User: A methionine sits among the strands of my target, a Zn-ribbon domain-containing OB-fold protein from Pseudomonadota, and several side chains of a 77-residue minibinder gather around it.

Target sequence: MADGRAIQPPLKAYEDALNRGEIIYQECGDCEHVAFYPRLVCPECGSTNVEYKPSAGKGEIYTRTVIHSRNRDPYNVVLIDMDEGFRIMSTVEDAPNDDVQIGMRVELKTVYPVEEPNAKAGQLPKHVFRPECG

Starting binder: QEYPDFRFKFEAKDKGEEIAEFVPSPDDPDLEFQVKPGGKDLKLKARLDKENKLLTFTLYDDKDNPIQVQTVKVDLD

Structure prediction before any mutation:
């Protein structure tokens, strides 16, 4: 069993899905634990029987913040409880920051390519959400 | 109004209130803090790297594994 060393297949699988405009998550075949970031083993029970699944891209805002800095318009950072049972961090677009509220239904809008600061830190393409259209 | 160049605060579903507000000090080139929204022990850490003008958010699961990183360029000067 891998002991948590960085192995490209889980990270690559997640990156490849983002490049297709999808968010994938992990479900354990033995204990049914749902985890956001794909790994070689289930973080709950240690099983290697894990499946990567595409999310429907819908969820509900669990936390919100608005970041204020000098040379850019405010933007938000949210944690989203995804309908499949995992939680992720993202940003909501297509709504004023004041309208981005806890409990709001959101859906995956798009995935932007990696920008320069994120590329240096080993960051992945950035997914963003929008108010759910229905 | 003259705000500090950078600030934010968190609100969480389970508490319905501000969890944290951060306003950087000019004398702190790097900061790290932890936010624990109510209802679950969720770890969200933010680190401000003033030298490189980056704000990095790291989300951790309940076993302290990092599960997501988001970095945003900020301008503090």
């Amino acid at each position: 069993m891998a002991d948590g060393r960085a192995i490209q297949p889980p990270l690559k699988a997640y990156e490849d899905a983002l490049n297709r405009g999808e968010i994938i998550y992990q479900e354990c075949g033995d204990c049914e634990h749902v985890a956001f970031y794909p790994r070689l083993v289930c973080p709950e029970c240690g099983s290697t029987n894990v499946e990567y699944k595409p999310s429907a891209g819908k969820g509900e805002i669990y936390t919100r913040t608005v970041i204020h800095s000098r040379n850019r318009d405010p933007y938000n950072v949210v944690l989203i409880d995804m309908d499949e049972g995992f939680r992720i961090m993202s940003t909501v677009e297509d709504a004023p920051n004041d309208d981005v509220q806890i409990g709001m239904r959101v859906e995956l809008k798009t995935v932007y390519p990696v920008e320069e600061p994120n590329a240096k830190a080993g960051q992945l393409p950035k997914h963003v959400f929008r108010p759910e259209c229905g | 109004q003259e705000y500090p160049d950078f600030r934010f605060k968190f609100e969480a579903k389970d508490k319905g209130e501000e969890i944290a507000e951060f306003v950087p000090s000019p004398d702190d080139p790097d900061l790290e803090f932890q936010v624990k929204p109510g209802g679950k022990d969720l770890k969200l850490k933010a680190r401000l790297d003033k030298e490189n003008k980056l704000l990095t958010f790291t989300l951790y699961d309940d076993k302290d594994n990092p599960i997501q990183v988001q970095t945003v360029k900020v301008d503090l000067d």

How do they fit together?

Expert: That is target M89, contacted by binder F57, L59, Q68 and Q70. The binder's first strand also runs along target Y62 to H68, making backbone hydrogen bonds. All structures and binding outcomes here are computational estimates, and none has been measured. Each variant is compared with the parent sequence, the best design up to that point.

User: Binder F10 rests on target T65. Would F10->H bind better or worse?

Expert: Neither; it is predicted to bind about the same, so the parent stays. H10 hydrogen-bonds to target T65 and leans on T63, while binder R7 and D77 lose contacts elsewhere. A polar ring seems acceptable beside these threonines.

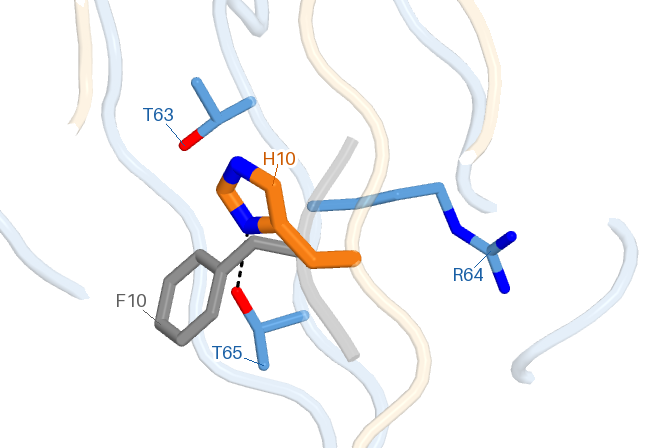
F10->H near target T63, R64 and T65, with the old side chain gray, the new one orange and target residues blue. The close-ups each come from a single predicted structure, whose polar contacts are dashed; the text goes by what most predictions agree on, which may be fewer bonds.

User: Binder R7 pairs its backbone with target H68, Q68 contacts target F36 and M89, and V72 touches target Y75. What's the outcome of R7->H/Q68->L/V72->A?

Expert: A large predicted reduction, so it is dropped. No reliable bound structure emerges. Leucine cannot make the glutamine's hydrogen bond to the target M89 backbone, and alanine offers Y75 less surface, but no mutation can be singled out.

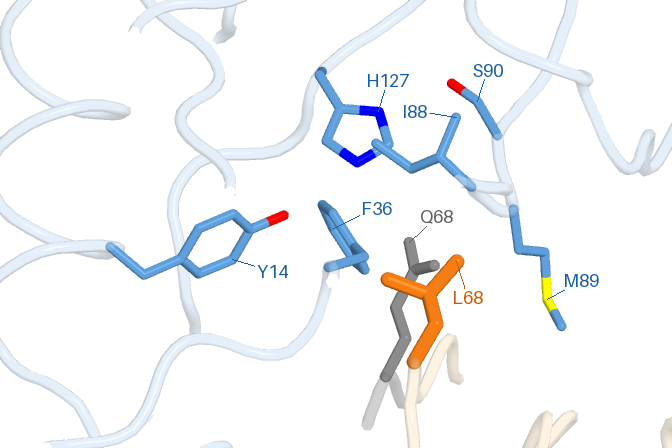
Q68->L amid target F36, M89 and H127.

User: Binder P37 grazes target Y62, while Q70 touches target M89 and K126 and hydrogen-bonds to T91. How would P37->V/Q70->E change the interaction?

Expert: It is expected to weaken it, and the parent is kept. The model cannot place this variant with confidence. A charge beside M89 may be costly, or the loop may need proline's rigidity.

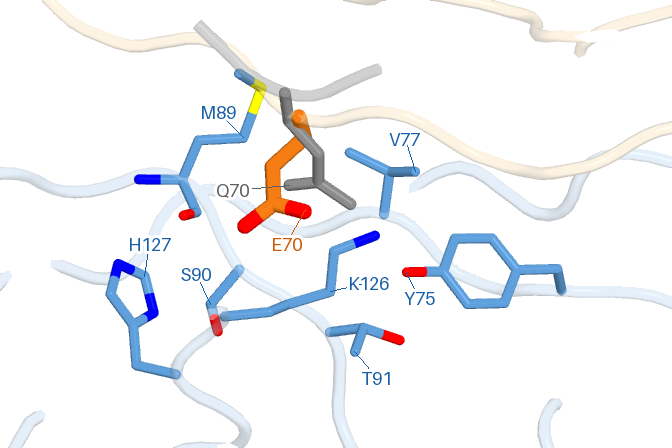
Q70->E near target M89, T91 and K126.

User: Binder D5 has a salt bridge and backbone hydrogen bond with target R70, and F6 lies against target I67 and S69. Could D5->V/F6->M boost binding?

Expert: No, it likely reduces predicted binding and is set aside. The bound arrangement is uncertain. Valine cannot pair with arginine's charge and methionine lacks the flat ring, so either could matter.

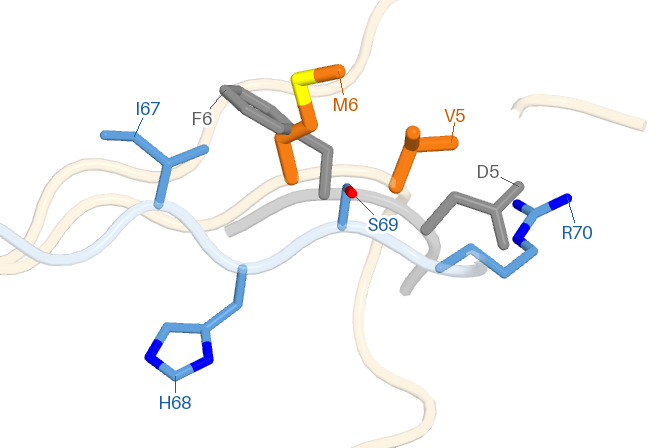
D5->V/F6->M beside target I67, S69 and R70.

User: Binder E11 meets target R64 through both a backbone hydrogen bond and a salt bridge. Would E11->I bind better or worse?

Expert: About the same in the prediction, leaving the parent in place. I11 keeps the backbone bond and reaches target I102, though binder D5 and R7 lose their backbone bonds. Either the salt bridge is worth little or new packing offsets its loss.

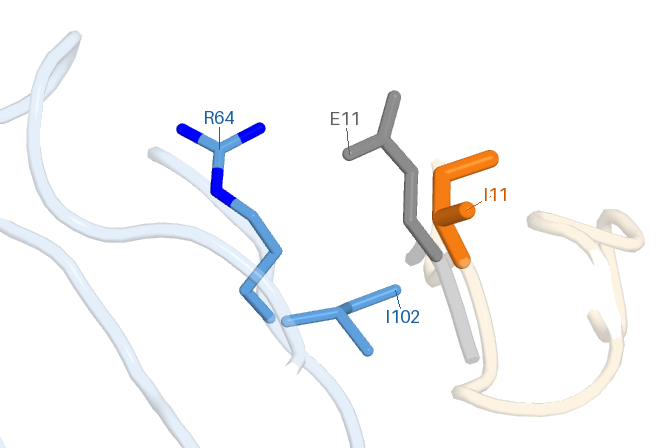
E11->I with target R64 and I102.

User: And what's the outcome of E11->Q at that same R64 contact?

Expert: No meaningful predicted shift, so E11 stays. Q11 retains the backbone bond and hydrogen-bonds to target R64 through its side chain. Together, the substitutions suggest this position needs no charge.

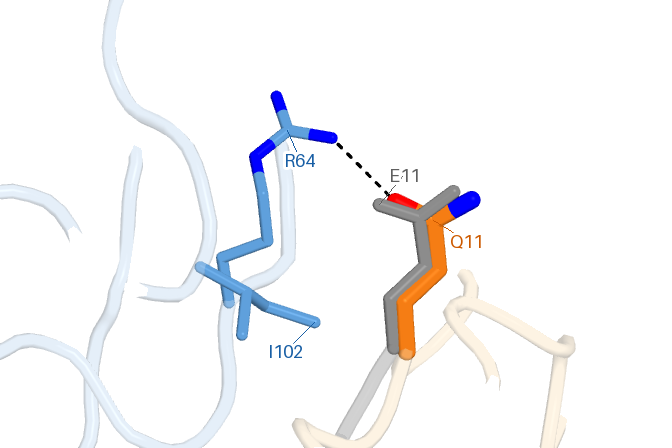
E11->Q with target R64 and I102.

User: Binder K9 only brushes target R64, T65 and V66. How would K9->E change the interaction?

Expert: It is predicted to strengthen it, and this becomes the parent sequence. E9 forms a salt bridge with target R64, a backbone hydrogen bond with V66 and a side-chain hydrogen bond to H68. An acid probably suits this arginine and histidine better than lysine does, letting the strands pair more closely.

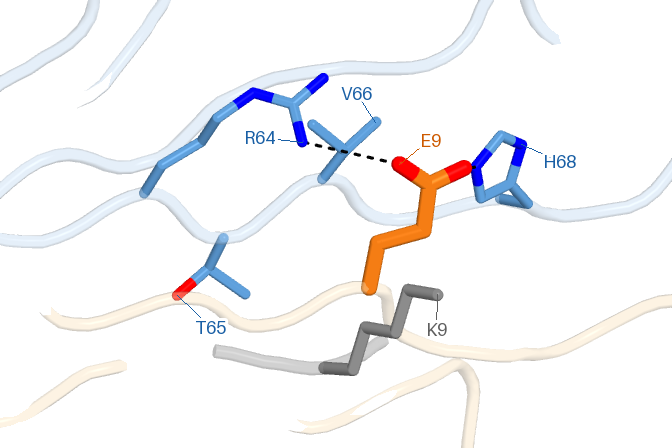
K9->E alongside target R64, V66 and H68.

User: Binder E11 now touches target I102 as well as R64, and V72 still meets target Y75. Could E11->Q/V72->R boost binding?

Expert: No, the prediction is weaker binding, so neither is kept. Q11 holds on to R64 and I102. Binder R72 still touches Y75 but brings positive charge close to target K126. Since E11->Q alone was neutral earlier, that repulsion is the likelier cause.

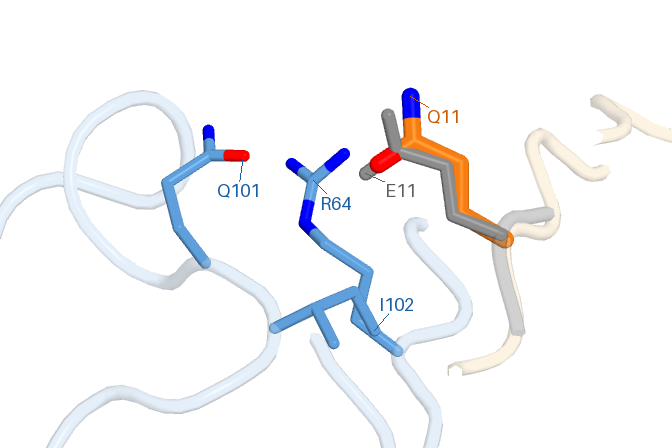
E11->Q near target R64, Q101 and I102.

User: Binder R7 pairs with target H68. K13 forms a salt bridge with target E60, pairs with the Y62 backbone and touches I102, while K36 has no lasting contact. Would R7->Q/K13->L/K36->P bind better or worse?

Expert: Far worse, by the prediction, and it is discarded. No dependable complex is found. Leucine gives up the charge pairing, and proline could distort the binder's loop, but their effects cannot be separated from that of replacing R7.

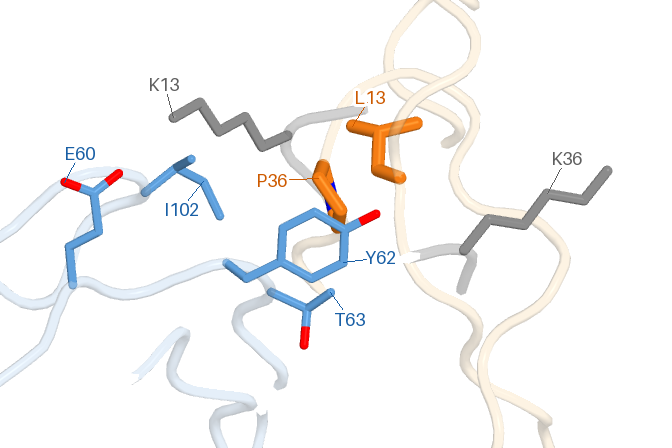
K13->L/K36->P near target E60, Y62 and I102, with the variant laid onto the earlier design's pose.

User: In this parent, binder F8 lies on target T65, and Q70 touches target M89 and hydrogen-bonds to Y75. What's the outcome of F8->L/Q70->M?

Expert: A predicted improvement, and both mutations carry forward. L8 keeps the T65 contact, while M70 settles against target V77, M89 and S90. A flexible nonpolar chain plausibly suits this greasy patch better than an amide, or the glutamate tried earlier, though L8 may share the credit.

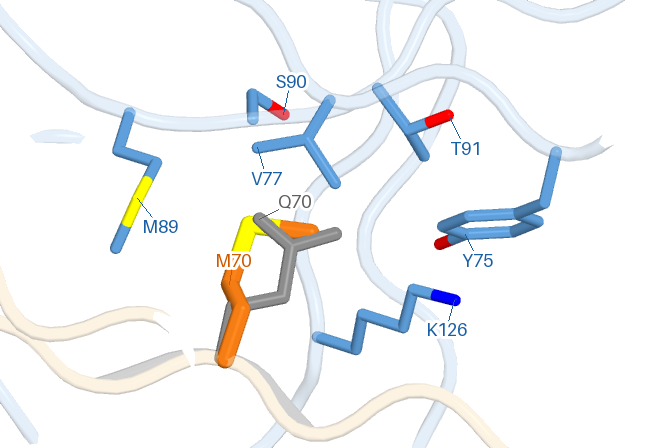
Q70->M beside target V77, M89 and S90.

User: Binder V35 scarcely reaches target Y62, L79 and R87, and E11 keeps its R64 and I102 contacts. How would E11->Q/V35->F change the interaction?

Expert: It likely wouldn't change predicted binding, so the parent stands. Q11 loses the salt bridge, while the larger F35 reaches target Y62, T63 and L79. The added packing brings no evident net gain.

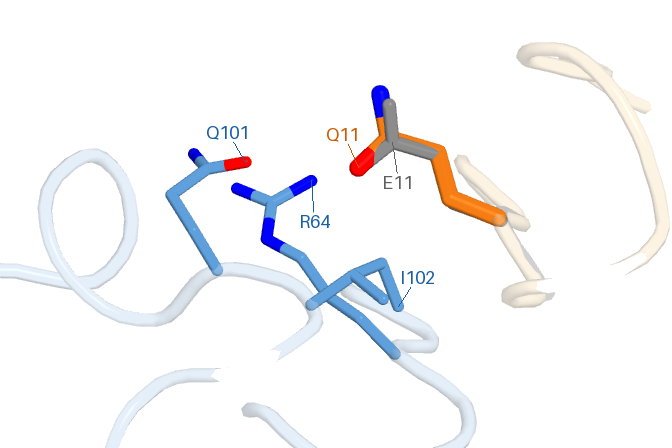
E11->Q, from the variant with V35->F, near target R64 and I102.

User: Binder G38 has no persistent target contact here. Could adding a mutation there, giving E11->Q/V35->F/G38->D, boost binding?

Expert: Yes, it likely boosts binding in the model, and all three enter the parent sequence. Q11 stays on target R64 and I102, F35 rests on Y62 and T63, and D38 forms a salt bridge with R87. Nearby, binder P37 gains contact with R87 as L42 loses it, and binder K40 pairs with target E44. Only G38->D distinguishes this from the previous variant, so the aspartate appears decisive in this background, probably by anchoring its loop.

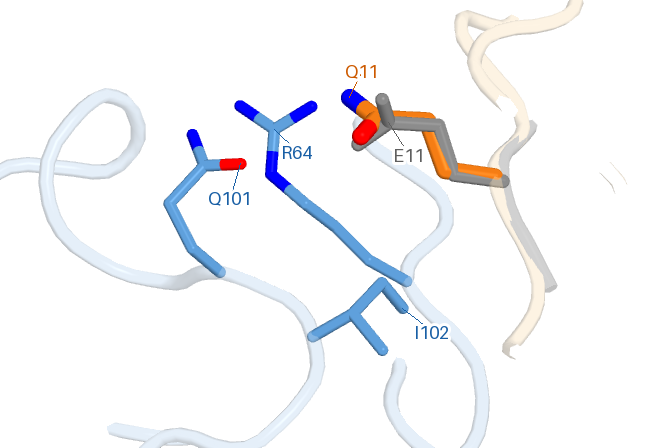
E11->Q, from the variant with V35->F/G38->D, near target R64 and I102.

User: Binder D75 hydrogen-bonds through its backbone to target S69 and R70, and touches R70 and R72. Would D75->S bind better or worse?

Expert: Neither, in the prediction, and D75 is retained. S75 preserves those backbone bonds and adds its own hydrogen bond to the target R70 backbone. The main chain seems to matter more than the charge.

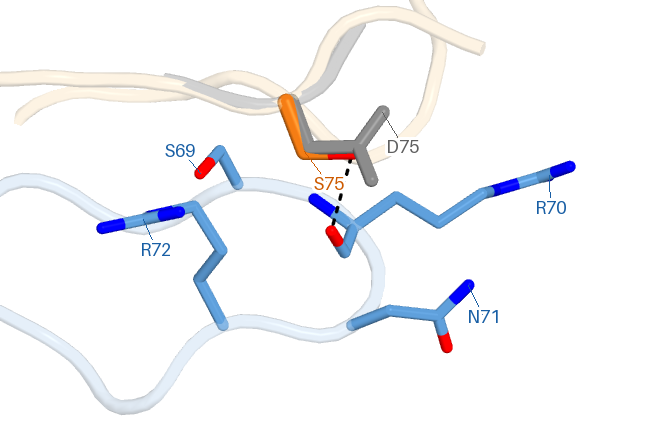
D75->S by target S69, R70 and R72.

User: Binder E9 bonds to target V66 and H68, V72 touches target Y75, and the D77 backbone bonds to target R70. What's the outcome of E9->K/V72->E/D77->N?

Expert: A large reduction in predicted binding, so the parent is unchanged. K9 keeps the V66 backbone bond but loses H68. N77 merely skims target N71, and binder D75 loses its backbone bonds. Binder E72 gains salt bridges with target R72 and K126, evidently without compensating. Undoing K9->E probably contributes, though the loosened loop may too.

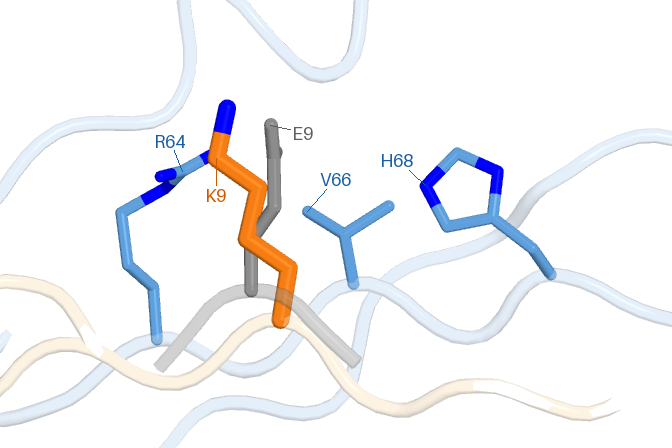
E9->K opposite target R64, V66 and H68.

User: Binder L8 touches target T65, L59 sits against target L79 and M89, and V74 has only glancing contact with target I67, S69 and R72. How would L8->A/L59->E/V74->A change the interaction?

Expert: It is expected to weaken it greatly, and none is adopted. A8 hardly reaches the target, A74 has no consistent contact, and E59 keeps L79 but loses M89. Burying a charge in a hydrophobic patch is a plausible cause, although both alanines also remove nonpolar bulk.

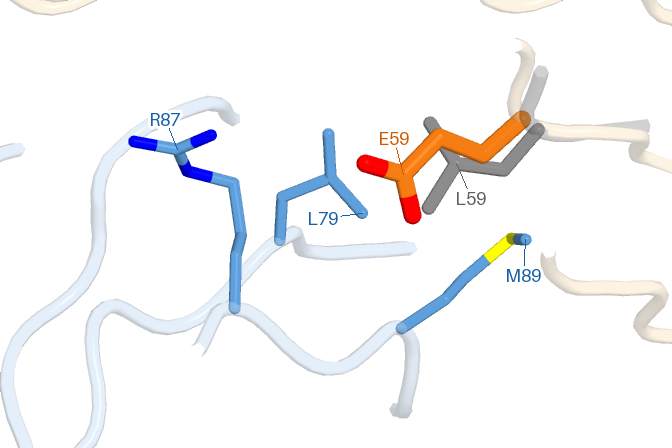
L59->E near target L79, R87 and M89.

User: Binder F10 now rests on target T63, and V69 just grazes target M89. Could F10->L/V69->Y boost binding?

Expert: No, predicted binding likely stays level, and the parent holds. L10 only skirts target R64 and T65, and Y69 remains marginal to M89, while binder M70 picks up Y75 and T91. As with histidine earlier, position 10 seems tolerant.

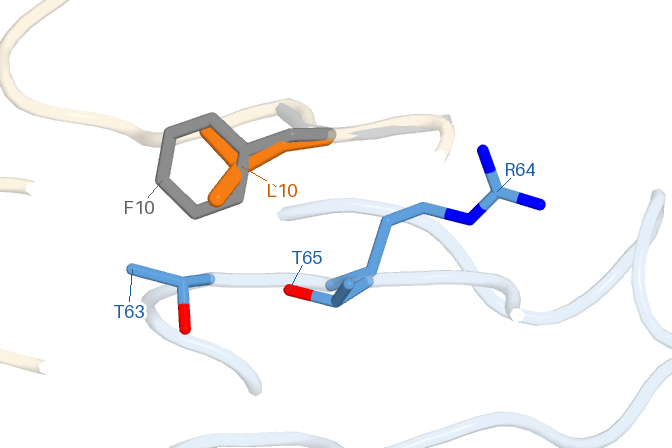
F10->L near target T63, R64 and T65.

User: Which design comes out best overall?

Expert: The one carrying F8->L/K9->E/E11->Q/V35->F/G38->D/Q70->M. It is predicted to bind far better than the start, with a confidently modelled interface.

Its sequence: QEYPDFRLEFQAKDKGEEIAEFVPSPDDPDLEFQFKPDGKDLKLKARLDKENKLLTFTLYDDKDNPIQVMTVKVDLD

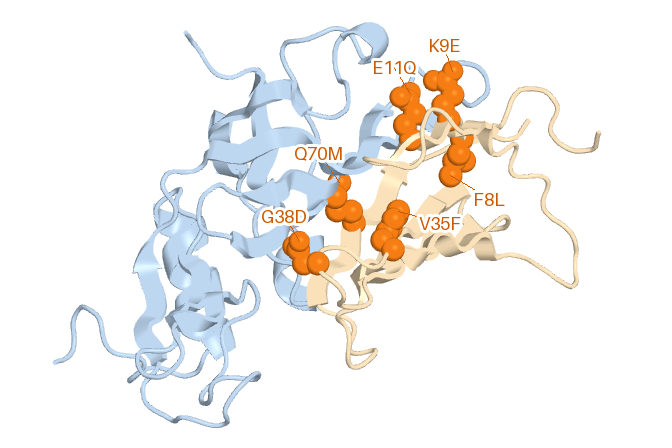
The whole final complex, with the target pale blue, the binder pale orange and side chains that differ from the start as orange spheres.

User: So what does this target want from a binder?

Expert: The predictions favor a strand whose backbone pairs with target Y62, R64, V66 and H68 through binder positions 13, 11, 9 and 7. Glutamate is preferred to lysine at 9, where it bonds to H68, although its R64 salt bridge does not persist. Positions 10, 11 and 75 are more forgiving.

They also favor nonpolar side chains at binder 57, 59 and 70 over target V77, L79 and M89, with binder Q68 bonding to the M89 backbone. Around that core, they favor aspartate at 38 facing target R87 and, less certainly, at 5 facing R70.

The things to avoid are inferred largely from combined mutations: acids at binder 59 or 70, positive charge at 72 near target K126, and replacing R7, K13 or Q68, whose variants all lose a reliable predicted complex.